# Tuning a minibinder against MraZ

The binder covers a largely helical surface of MraZ, a bacterial transcriptional regulator. Phenylalanines and methionines lie there among glutamates, glutamines and other polar side chains, with loops and a few strand residues completing the site. Every gain, loss or lack of change in binding described below is computed rather than measured, as are all the structures.

Target sequence: MDADNFFGTYTPRLDDKSRLFLPAKFRPRLEGGIVLTRGQENCIYGWTTEAFGAFTDRIRETPFTNREARNFVRMLYSGASSEVPDKQGRISIPPVLRTWAGLERDVAVVGAMDRIEIWDARRWDEYSAGQEEQFSDMSDEVMPGIF

Starting binder, 75 residues: SEEELERKKIKLVDLLQIQTFLIEPEIAEQIKSVIKRARKGGVTKEHVREAAKIIVKNRVFPELEIINLIKEILK

The predicted pose of the binder on its target:
Amino acid sequence: MDADNFFGTYTPRLDDKSRLFLPAKFRPRLEGGIVLTRGQENCIYGWTTEAFGAFTDRIRETPFTNREARNFVRMLYSGASSEVPDKQGRISIPPVLRTWAGLERDVAVVGAMDRIEIWDARRWDEYSAGQEEQFSDMSDEVMPGIF
Amino acid sequence: SEEELERKKIKLVDLLQIQTFLIEPEIAEQIKSVIKRARKGGVTKEHVREAAKIIVKNRVFPELEIINLIKEILK
């Protein structure tokens, strides 16, 4: 099955050389290389080469008429780094991306379908709890007519 | 203020555009339809509500700022 989807959340640790063990379930699709970029909410996006190419094609085909979209694209591509996992499935996280994400020892690696997201673990716990609460509140506000 | 509300509406539409690059294409097309109408005639609360319903119905979990802007605009 040629499934590009990444699912689940894993909490590995960075080693003393700022290397990250990729979750075993994610490694087959990433063993040929991973593109690391800045991500929204100060996380790191990890893409297969194929997914990054497809994303790039969508960006090129979309006329950007707004500053936020252009800024997002600039931040994503200007920080991009290609990494190849070693035989043990580890990748190095470049310093600029570690700083962007505020990475410490404990990391959350989150499947986001066609990419992975790499977060500081504490920030992920705080963000995901807040997102769930705010999403539930929004759902109640926009769907009041259910009753 | 009225001016702050308009800025939030414009910012939300811009952020929704970015979201369409990051989600399933079929869902993205629904959101793009709302964006196109909002850019053409100005962003209304009904456009924002429509986008929010698409997000909720399809269980798209957008970044927190999108959620917060929707909630603030629809208050």
């Amino acid at each position: 099955m040629d499934a590009d989807n990444f699912f689940g959340t894993y909490t590995p640790r960075l080693d003393d050389k700022s290397r990250l063990f990729l979750p075993a379930k994610f490694r087959p699709r990433l063993e040929g290389g991973i593109v690391l970029t800045r991500g929204q909410e100060n996380c790191i996006y990890g893409w297969t080469t194929e997914a990054f190419g497809a994303f790039t094609d969508r960006i090129r085909e979309t006329p950007f008429t707004n500053r936020e979209a252009r800024n997002f694209v600039r931040m994503l591509y200007s920080g991009a780094s290609s990494e190849v996992p070693d035989k043990q499935g580890r990748i190095s996280i470049p310093p600029v991306l570690r700083t962007w994400a505020g990475l410490e020892r404990d990391v959350a690696v989150v499947g986001a379908m066609d990419r992975i997201e790499i977060w500081d673990a504490r920030r992920w716990d705080e963000y995901s709890a807040g997102q769930e609460e705010q999403f539930s509140d929004m759902s109640d506000e926009v769907m009041p007519g259910i009753f | 203020s009225e001016e702050e509300l308009e800025r939030k509406k414009i910012k939300l539409v811009d952020l929704l555009q970015i979201q369409t690059f990051l989600i399933e294409p079929e869902i993205a097309e629904q959101i793009k339809s709302v964006i196109k109408r909002a850019r053409k005639g100005g962003v209304t609360k009904e456009h924002v509500r429509e986008a929010a319903k698409i997000i909720v119905k399809n269980r798209v979990f957008p970044e927190l700022e999108i959620i917060n802007l929707i909630k603030e605009i629809l208050k």

## The first helix and the loops

The first variant carries Glu24Phe/Arg39Asp and is predicted to match the starting design in binding. In the loop after the binder's first helix, phenylalanine rests against target Met113 just as glutamate does. On the second helix, Arg39 only grazes target Thr65 and Asn66, and aspartate finds no lasting partner. Neither substitution is kept.

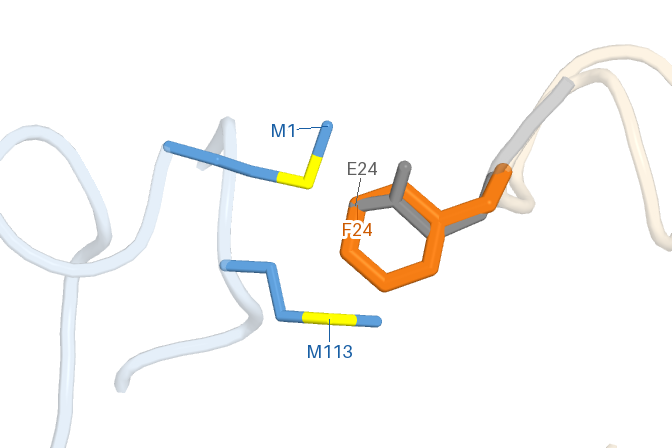
Glu24Phe beside target Met1 and Met113, with the old side chain in gray, the new one in orange and target residues in blue. These views use one predicted model apiece and draw its polar contacts as dashes; the text goes by what most predictions agree on, which may be fewer bonds.

Swapping in Leu22Asp is expected to weaken binding. Leu22, on the first helix, lies against target Phe55 and Arg115, whereas the aspartate variant cannot be placed reliably. Even with an arginine nearby, the cost of moving a carboxylate from water to an aromatic surface probably goes unpaid.

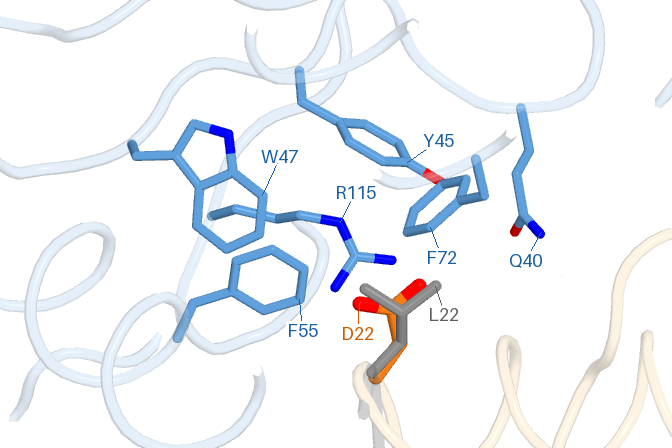
Leu22Asp, overlaid on the earlier pose, near target Trp47, Phe55, Phe72 and Arg115.

If we introduce Asp14Ser/Leu22Val, predicted binding holds steady. Asp14, also on the first helix, sits against target Asn66 and Glu68, which the shorter serine hardly reaches. Val22 gives up leucine's packing but has a backbone hydrogen bond with target Arg115, and binder Gln19 gains a hydrogen bond to target Gln40. These changes may offset one another, and the starting design stays in place.

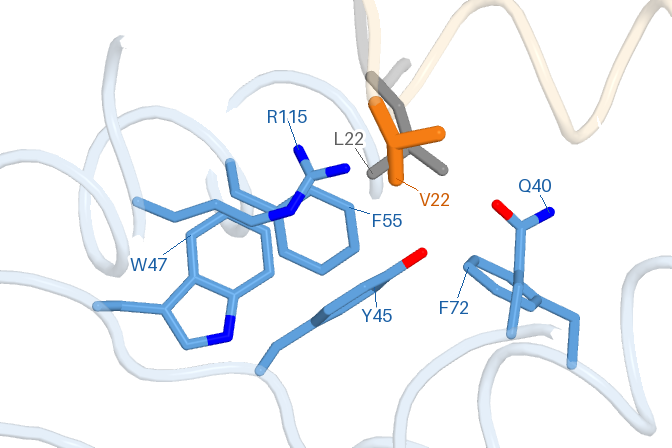
Leu22Val among target Gln40, Phe55, Phe72 and Arg115.

Following Asp14Asn/Phe61Pro, the modelled complex is far less stable and has no dependable arrangement. Phe61, in the loop between the binder's third and fourth helices, normally touches target Phe135 and shares a backbone hydrogen bond with target Gln131. Proline removes the aromatic ring and restricts the backbone, which could distort the loop, but this pair alone cannot tell us which substitution is responsible.

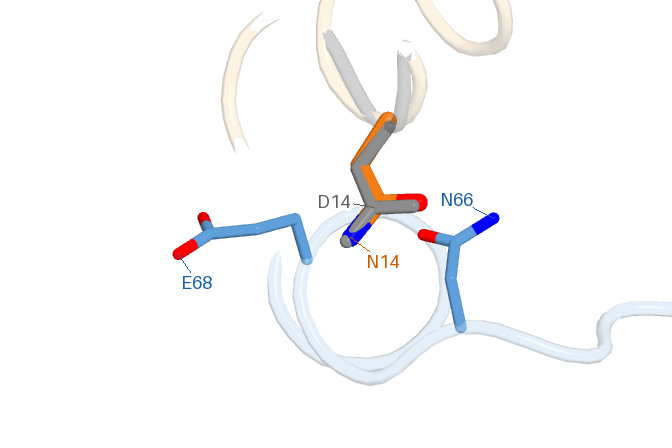
Asp14Asn, overlaid on the earlier pose, beside target Asn66 and Glu68.

Ile18Asp leaves the design a far weaker predicted binder. From the first helix, Ile18 nestles against target Glu68, Ala69 and Phe72, and with aspartate the binder's position becomes uncertain. The substitution likely costs twice, removing nonpolar contact and bringing a negative charge close to a glutamate.

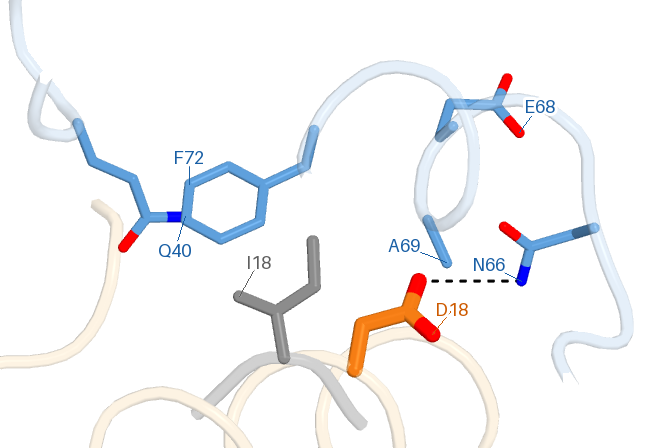
Ile18Asp with target Glu68, Ala69 and Phe72.

Carrying Asp14Asn alone, the binder is predicted to outperform the starting design by a wide margin. Asparagine retains the contact with target Asn66 and Glu68 and adds hydrogen bonds to both. Binder Leu15 also settles against target Glu68, and binder Leu22 against target Gln40. An amide is about the size of a carboxylate but is neutral and can donate hydrogen bonds, so it plausibly turns a repulsive neighbour into a partner. This becomes the best design so far, and it points to Phe61Pro as the likely problem in the earlier pair.

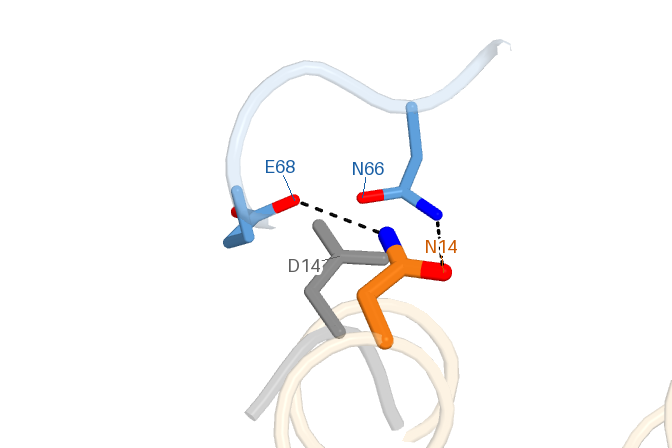
Asp14Asn facing target Asn66 and Glu68.

## The loop before the fourth helix

Swapping Glu63Phe into the Asn14 design is expected to give an equally good binder. Glu63 hydrogen-bonds to target Gln40 but also presses against the like-charged target Glu41. Phenylalanine removes that charge and still touches Gln40, though the hydrogen bond goes, as does binder Leu22's contact with the same glutamine. The trade appears even, and it is not adopted.

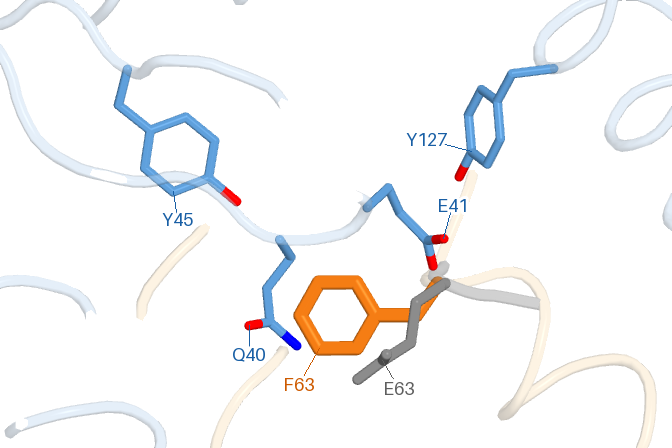
Glu63Phe near target Gln40, Glu41, Tyr45 and Tyr127.

If we introduce Glu63Gln instead, computed binding is again about the same. Glutamine preserves the hydrogen bond to target Gln40 and meets target Glu41 without a charge, while binder Asn14 loses its hydrogen bond to target Asn66. Neutralizing this position seems insufficient by itself, so Glu63 stays.

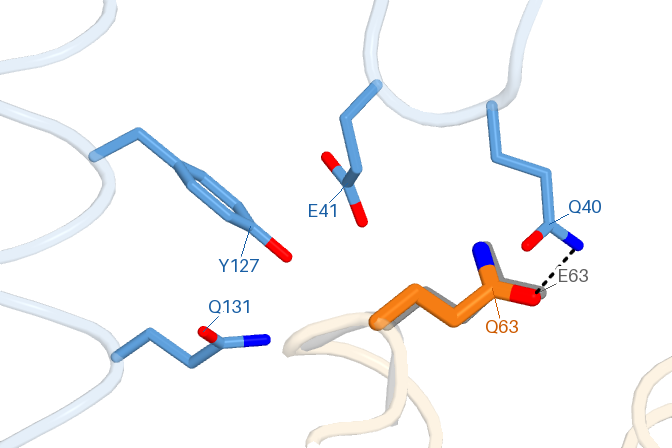
Glu63Gln near target Gln40, Glu41, Tyr127 and Gln131.

Following Phe61Arg, the complex is predicted to be more stable. Where phenylalanine leans on target Gln131 and Phe135, arginine keeps the Gln131 contact, hydrogen-bonds to target Tyr127 and forms a salt bridge with target Glu117. Its long stem can pack while its charged tip reaches polar partners. That apparently outweighs the packing lost between binder Glu63 and target Glu41, and between binder Leu64 and target Gln134. Arg61 joins Asn14 in the best design so far.

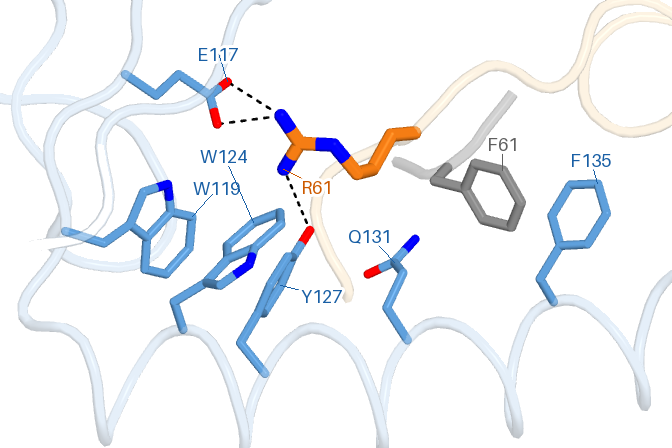
Phe61Arg among target Glu117, Tyr127, Gln131 and Phe135.

## Across the helical faces

Phe21Leu leaves predicted binding essentially unchanged. On the first helix, Phe21 fits against target Phe55, Arg58, Ile59, Thr62 and Phe64. Leucine reaches all but Thr62 and preserves the backbone hydrogen bond with Arg58, suggesting that this patch needs nonpolar bulk more than an aromatic ring. Phe21 is retained.

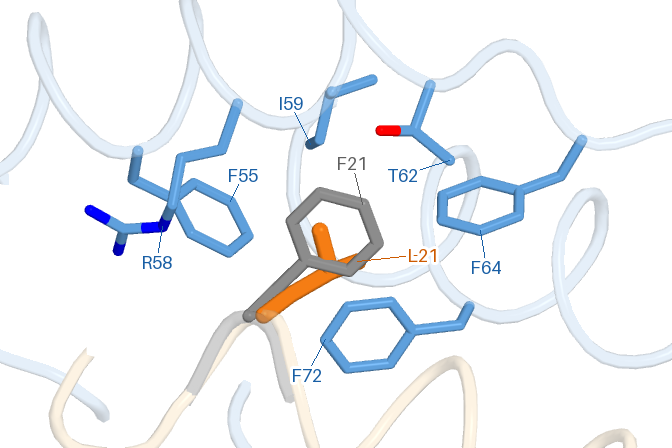
Phe21Leu against target Phe55, Arg58, Ile59, Thr62 and Phe64.

The variant carrying Asn14Ser/Val60Leu is predicted to underperform the best design so far. Serine loses asparagine's hydrogen bonds to target Asn66 and Glu68 and only brushes those residues. In the binder's loop, Val60 skims target Phe135, and leucine adds just a glancing touch on target Gln131. The missing hydrogen bonds are the likelier cause, although the substitutions are not tested separately.

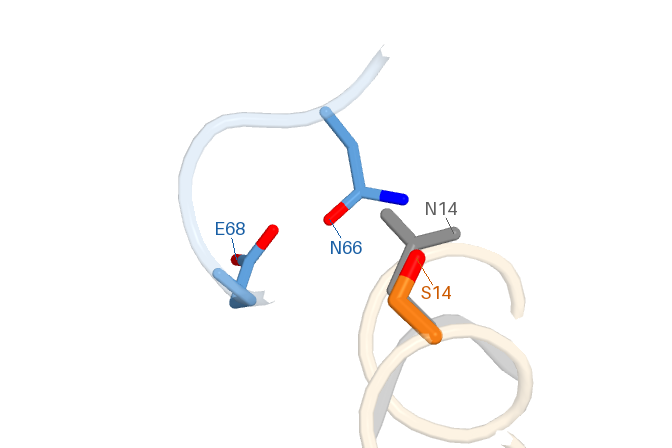
Asn14Ser beside target Asn66 and Glu68.

Swapping in Gln19Phe/Lys71Gln is expected to make a much weaker binder, and no trustworthy placement emerges. Gln19 on the first helix had a hydrogen bond to target Gln40, which a phenylalanine side chain cannot supply. Lys71 on the fourth helix had a hydrogen bond to target Gln134 and a salt bridge with target Asp137, and glutamine lacks the charge for the latter. Either loss, or both, could account for the result.

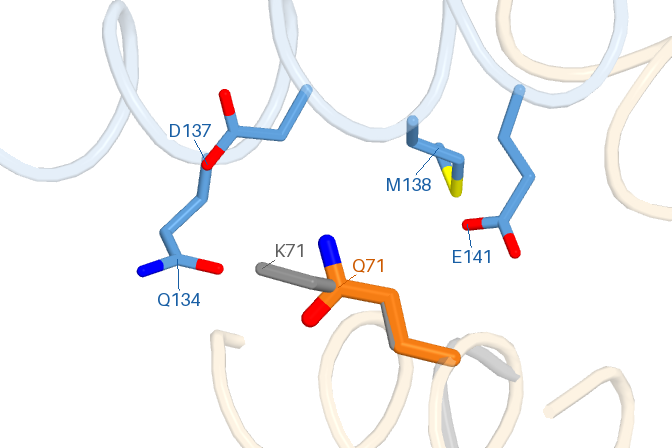
Lys71Gln, overlaid on the earlier pose, near target Gln134, Asp137, Met138 and Glu141.

If we introduce Val56Glu, we see far looser binding in the prediction, with the complex left poorly defined. Val56 on the third helix tucks against target Met138 and Ser139. Glutamate is longer and charged, and probably fits badly in a space suited to a compact nonpolar group.

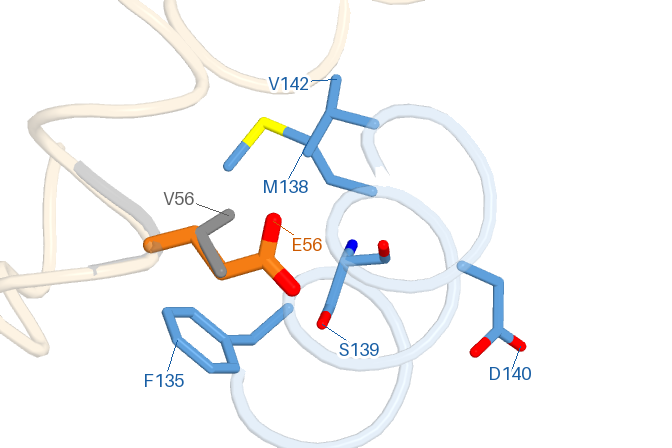
Val56Glu, overlaid on the earlier pose, near target Phe135, Met138, Ser139 and Asp140.

## Around target Gln40, Glu41 and Phe135

Following Glu63Trp, the modelled complex is less stable. Tryptophan lies against target Gln40 and Glu41 and removes the pairing of like charges. However, binder Gln19 loses its hydrogen bond to that glutamine, and binder Leu22 loses contact with it. Since phenylalanine is tolerated here in an earlier design, the larger ring system may be crowding its neighbours.

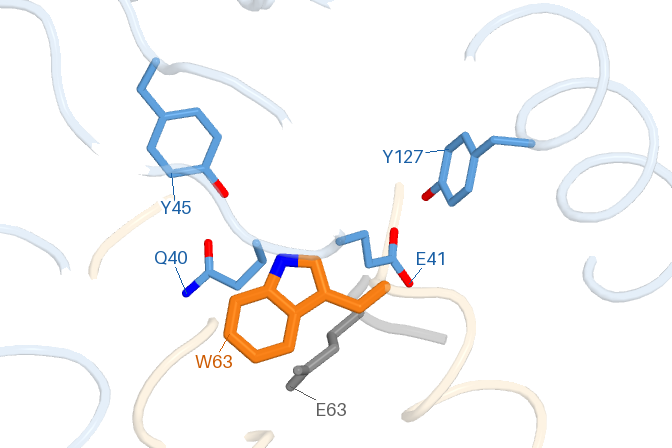
Glu63Trp beside target Gln40, Glu41, Tyr45 and Tyr127.

Leu22Tyr leaves the design a far weaker binder by computation. Leucine is surrounded by target Gln40, Phe55, Phe72 and Arg115, with a backbone hydrogen bond to the arginine. Tyrosine instead meets target Tyr77, while binder Lys11 and Ile18 part from target Glu68 and Ala69, respectively. The ring seems too large for the original pocket, so the binder shifts.

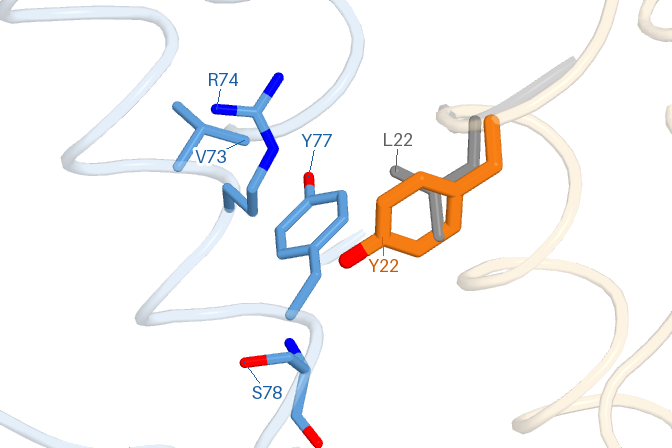
Leu22Tyr, with the earlier binder overlaid on the new pose, near target Val73, Arg74, Tyr77 and Ser78.

With Lys11Met/Leu64Phe, the binder is predicted to fall far short of the best design so far, and its position on the target is unresolved. Lys11 on the first helix had rested on target Glu68, where a positive charge should be welcome. Leu64, at the start of the fourth helix, had fitted against target Glu41 and Tyr127, with a backbone hydrogen bond to Glu41. Lost charge and excess bulk are both plausible causes.

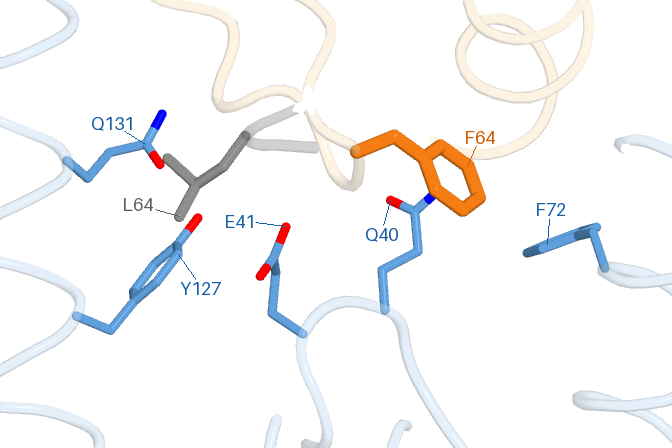
Leu64Phe, overlaid on the earlier pose, near target Gln40, Glu41, Phe72 and Tyr127.

Swapping in Ile55Phe/Glu63Pro is expected to strengthen binding. On the binder's third helix, position 55 exchanges packing against target Met138 for a light touch on target Phe135. Pro63 sits against target Gln40 and Glu41 without a negative charge and may also stiffen the loop. Elsewhere, binder Gln17 gains a hydrogen bond to target Asn66, and binder Leu22 and Arg49 reach target Trp47 and Val142, respectively.

There are costs too: binder Asn14 loses its hydrogen bond to target Asn66, and binder Arg61 its salt bridge with target Glu117. Neither substitution can be credited alone, and both pass into the best design so far.

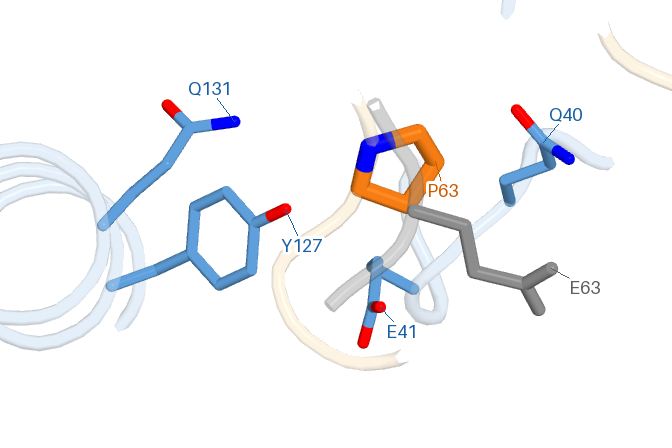
Glu63Pro beside target Gln40, Glu41, Tyr127 and Gln131.

If we introduce Phe55Tyr into this binder, predicted binding stays level. Phenylalanine only grazes target Phe135, and tyrosine makes similarly faint contact with target Phe135 and Met138. The added hydroxyl finds no hydrogen-bonding partner on the target, which may explain the indifference, and it is not kept.

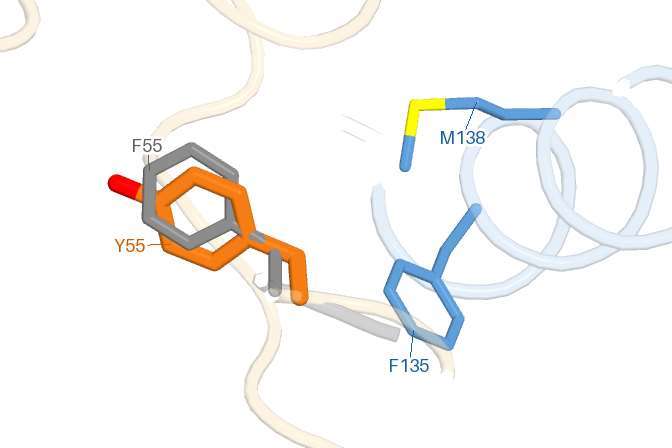
Binder substitution Phe55Tyr near target Phe135 and Met138.

## The interface as a whole

The best design overall carries Asp14Asn/Ile55Phe/Phe61Arg/Glu63Pro and is predicted to bind far better than the starting design.

Final sequence: SEEELERKKIKLVNLLQIQTFLIEPEIAEQIKSVIKRARKGGVTKEHVREAAKIFVKNRVRPPLEIINLIKEILK

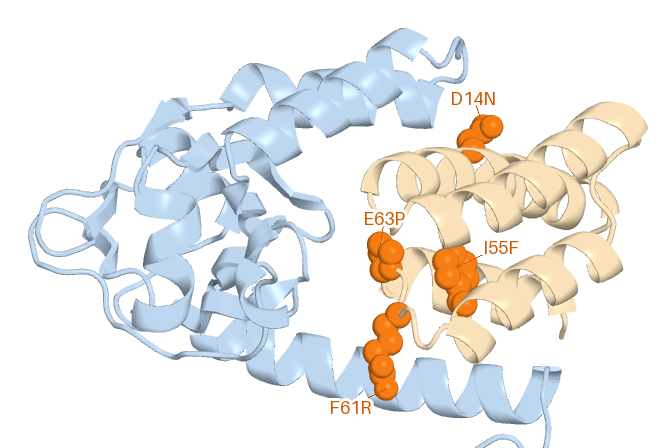
The final complex, with the target in pale blue, the binder in pale orange and side chains that differ from the start as orange spheres.

On the binder's first helix, the predictions favor nonpolar side chains at 18, 21 and 22, facing target Phe55, Phe64 and Phe72. Position 21 accepts phenylalanine or leucine, while 22 suits leucine and, in one paired variant, valine. Position 14 does best with asparagine, a neutral hydrogen-bond donor beside target Glu68.

Further along the binder, they favor compact valine at 56, arginine at 61, and proline at 63 together with phenylalanine or tyrosine at 55. Lys11, Gln19, Leu64 and Lys71 are prudent to retain, though the evidence comes only from paired substitutions. The choices to avoid are acidic side chains at 18, 22 and 56, oversized rings such as tyrosine at 22 and tryptophan at 63, and probably proline at 61.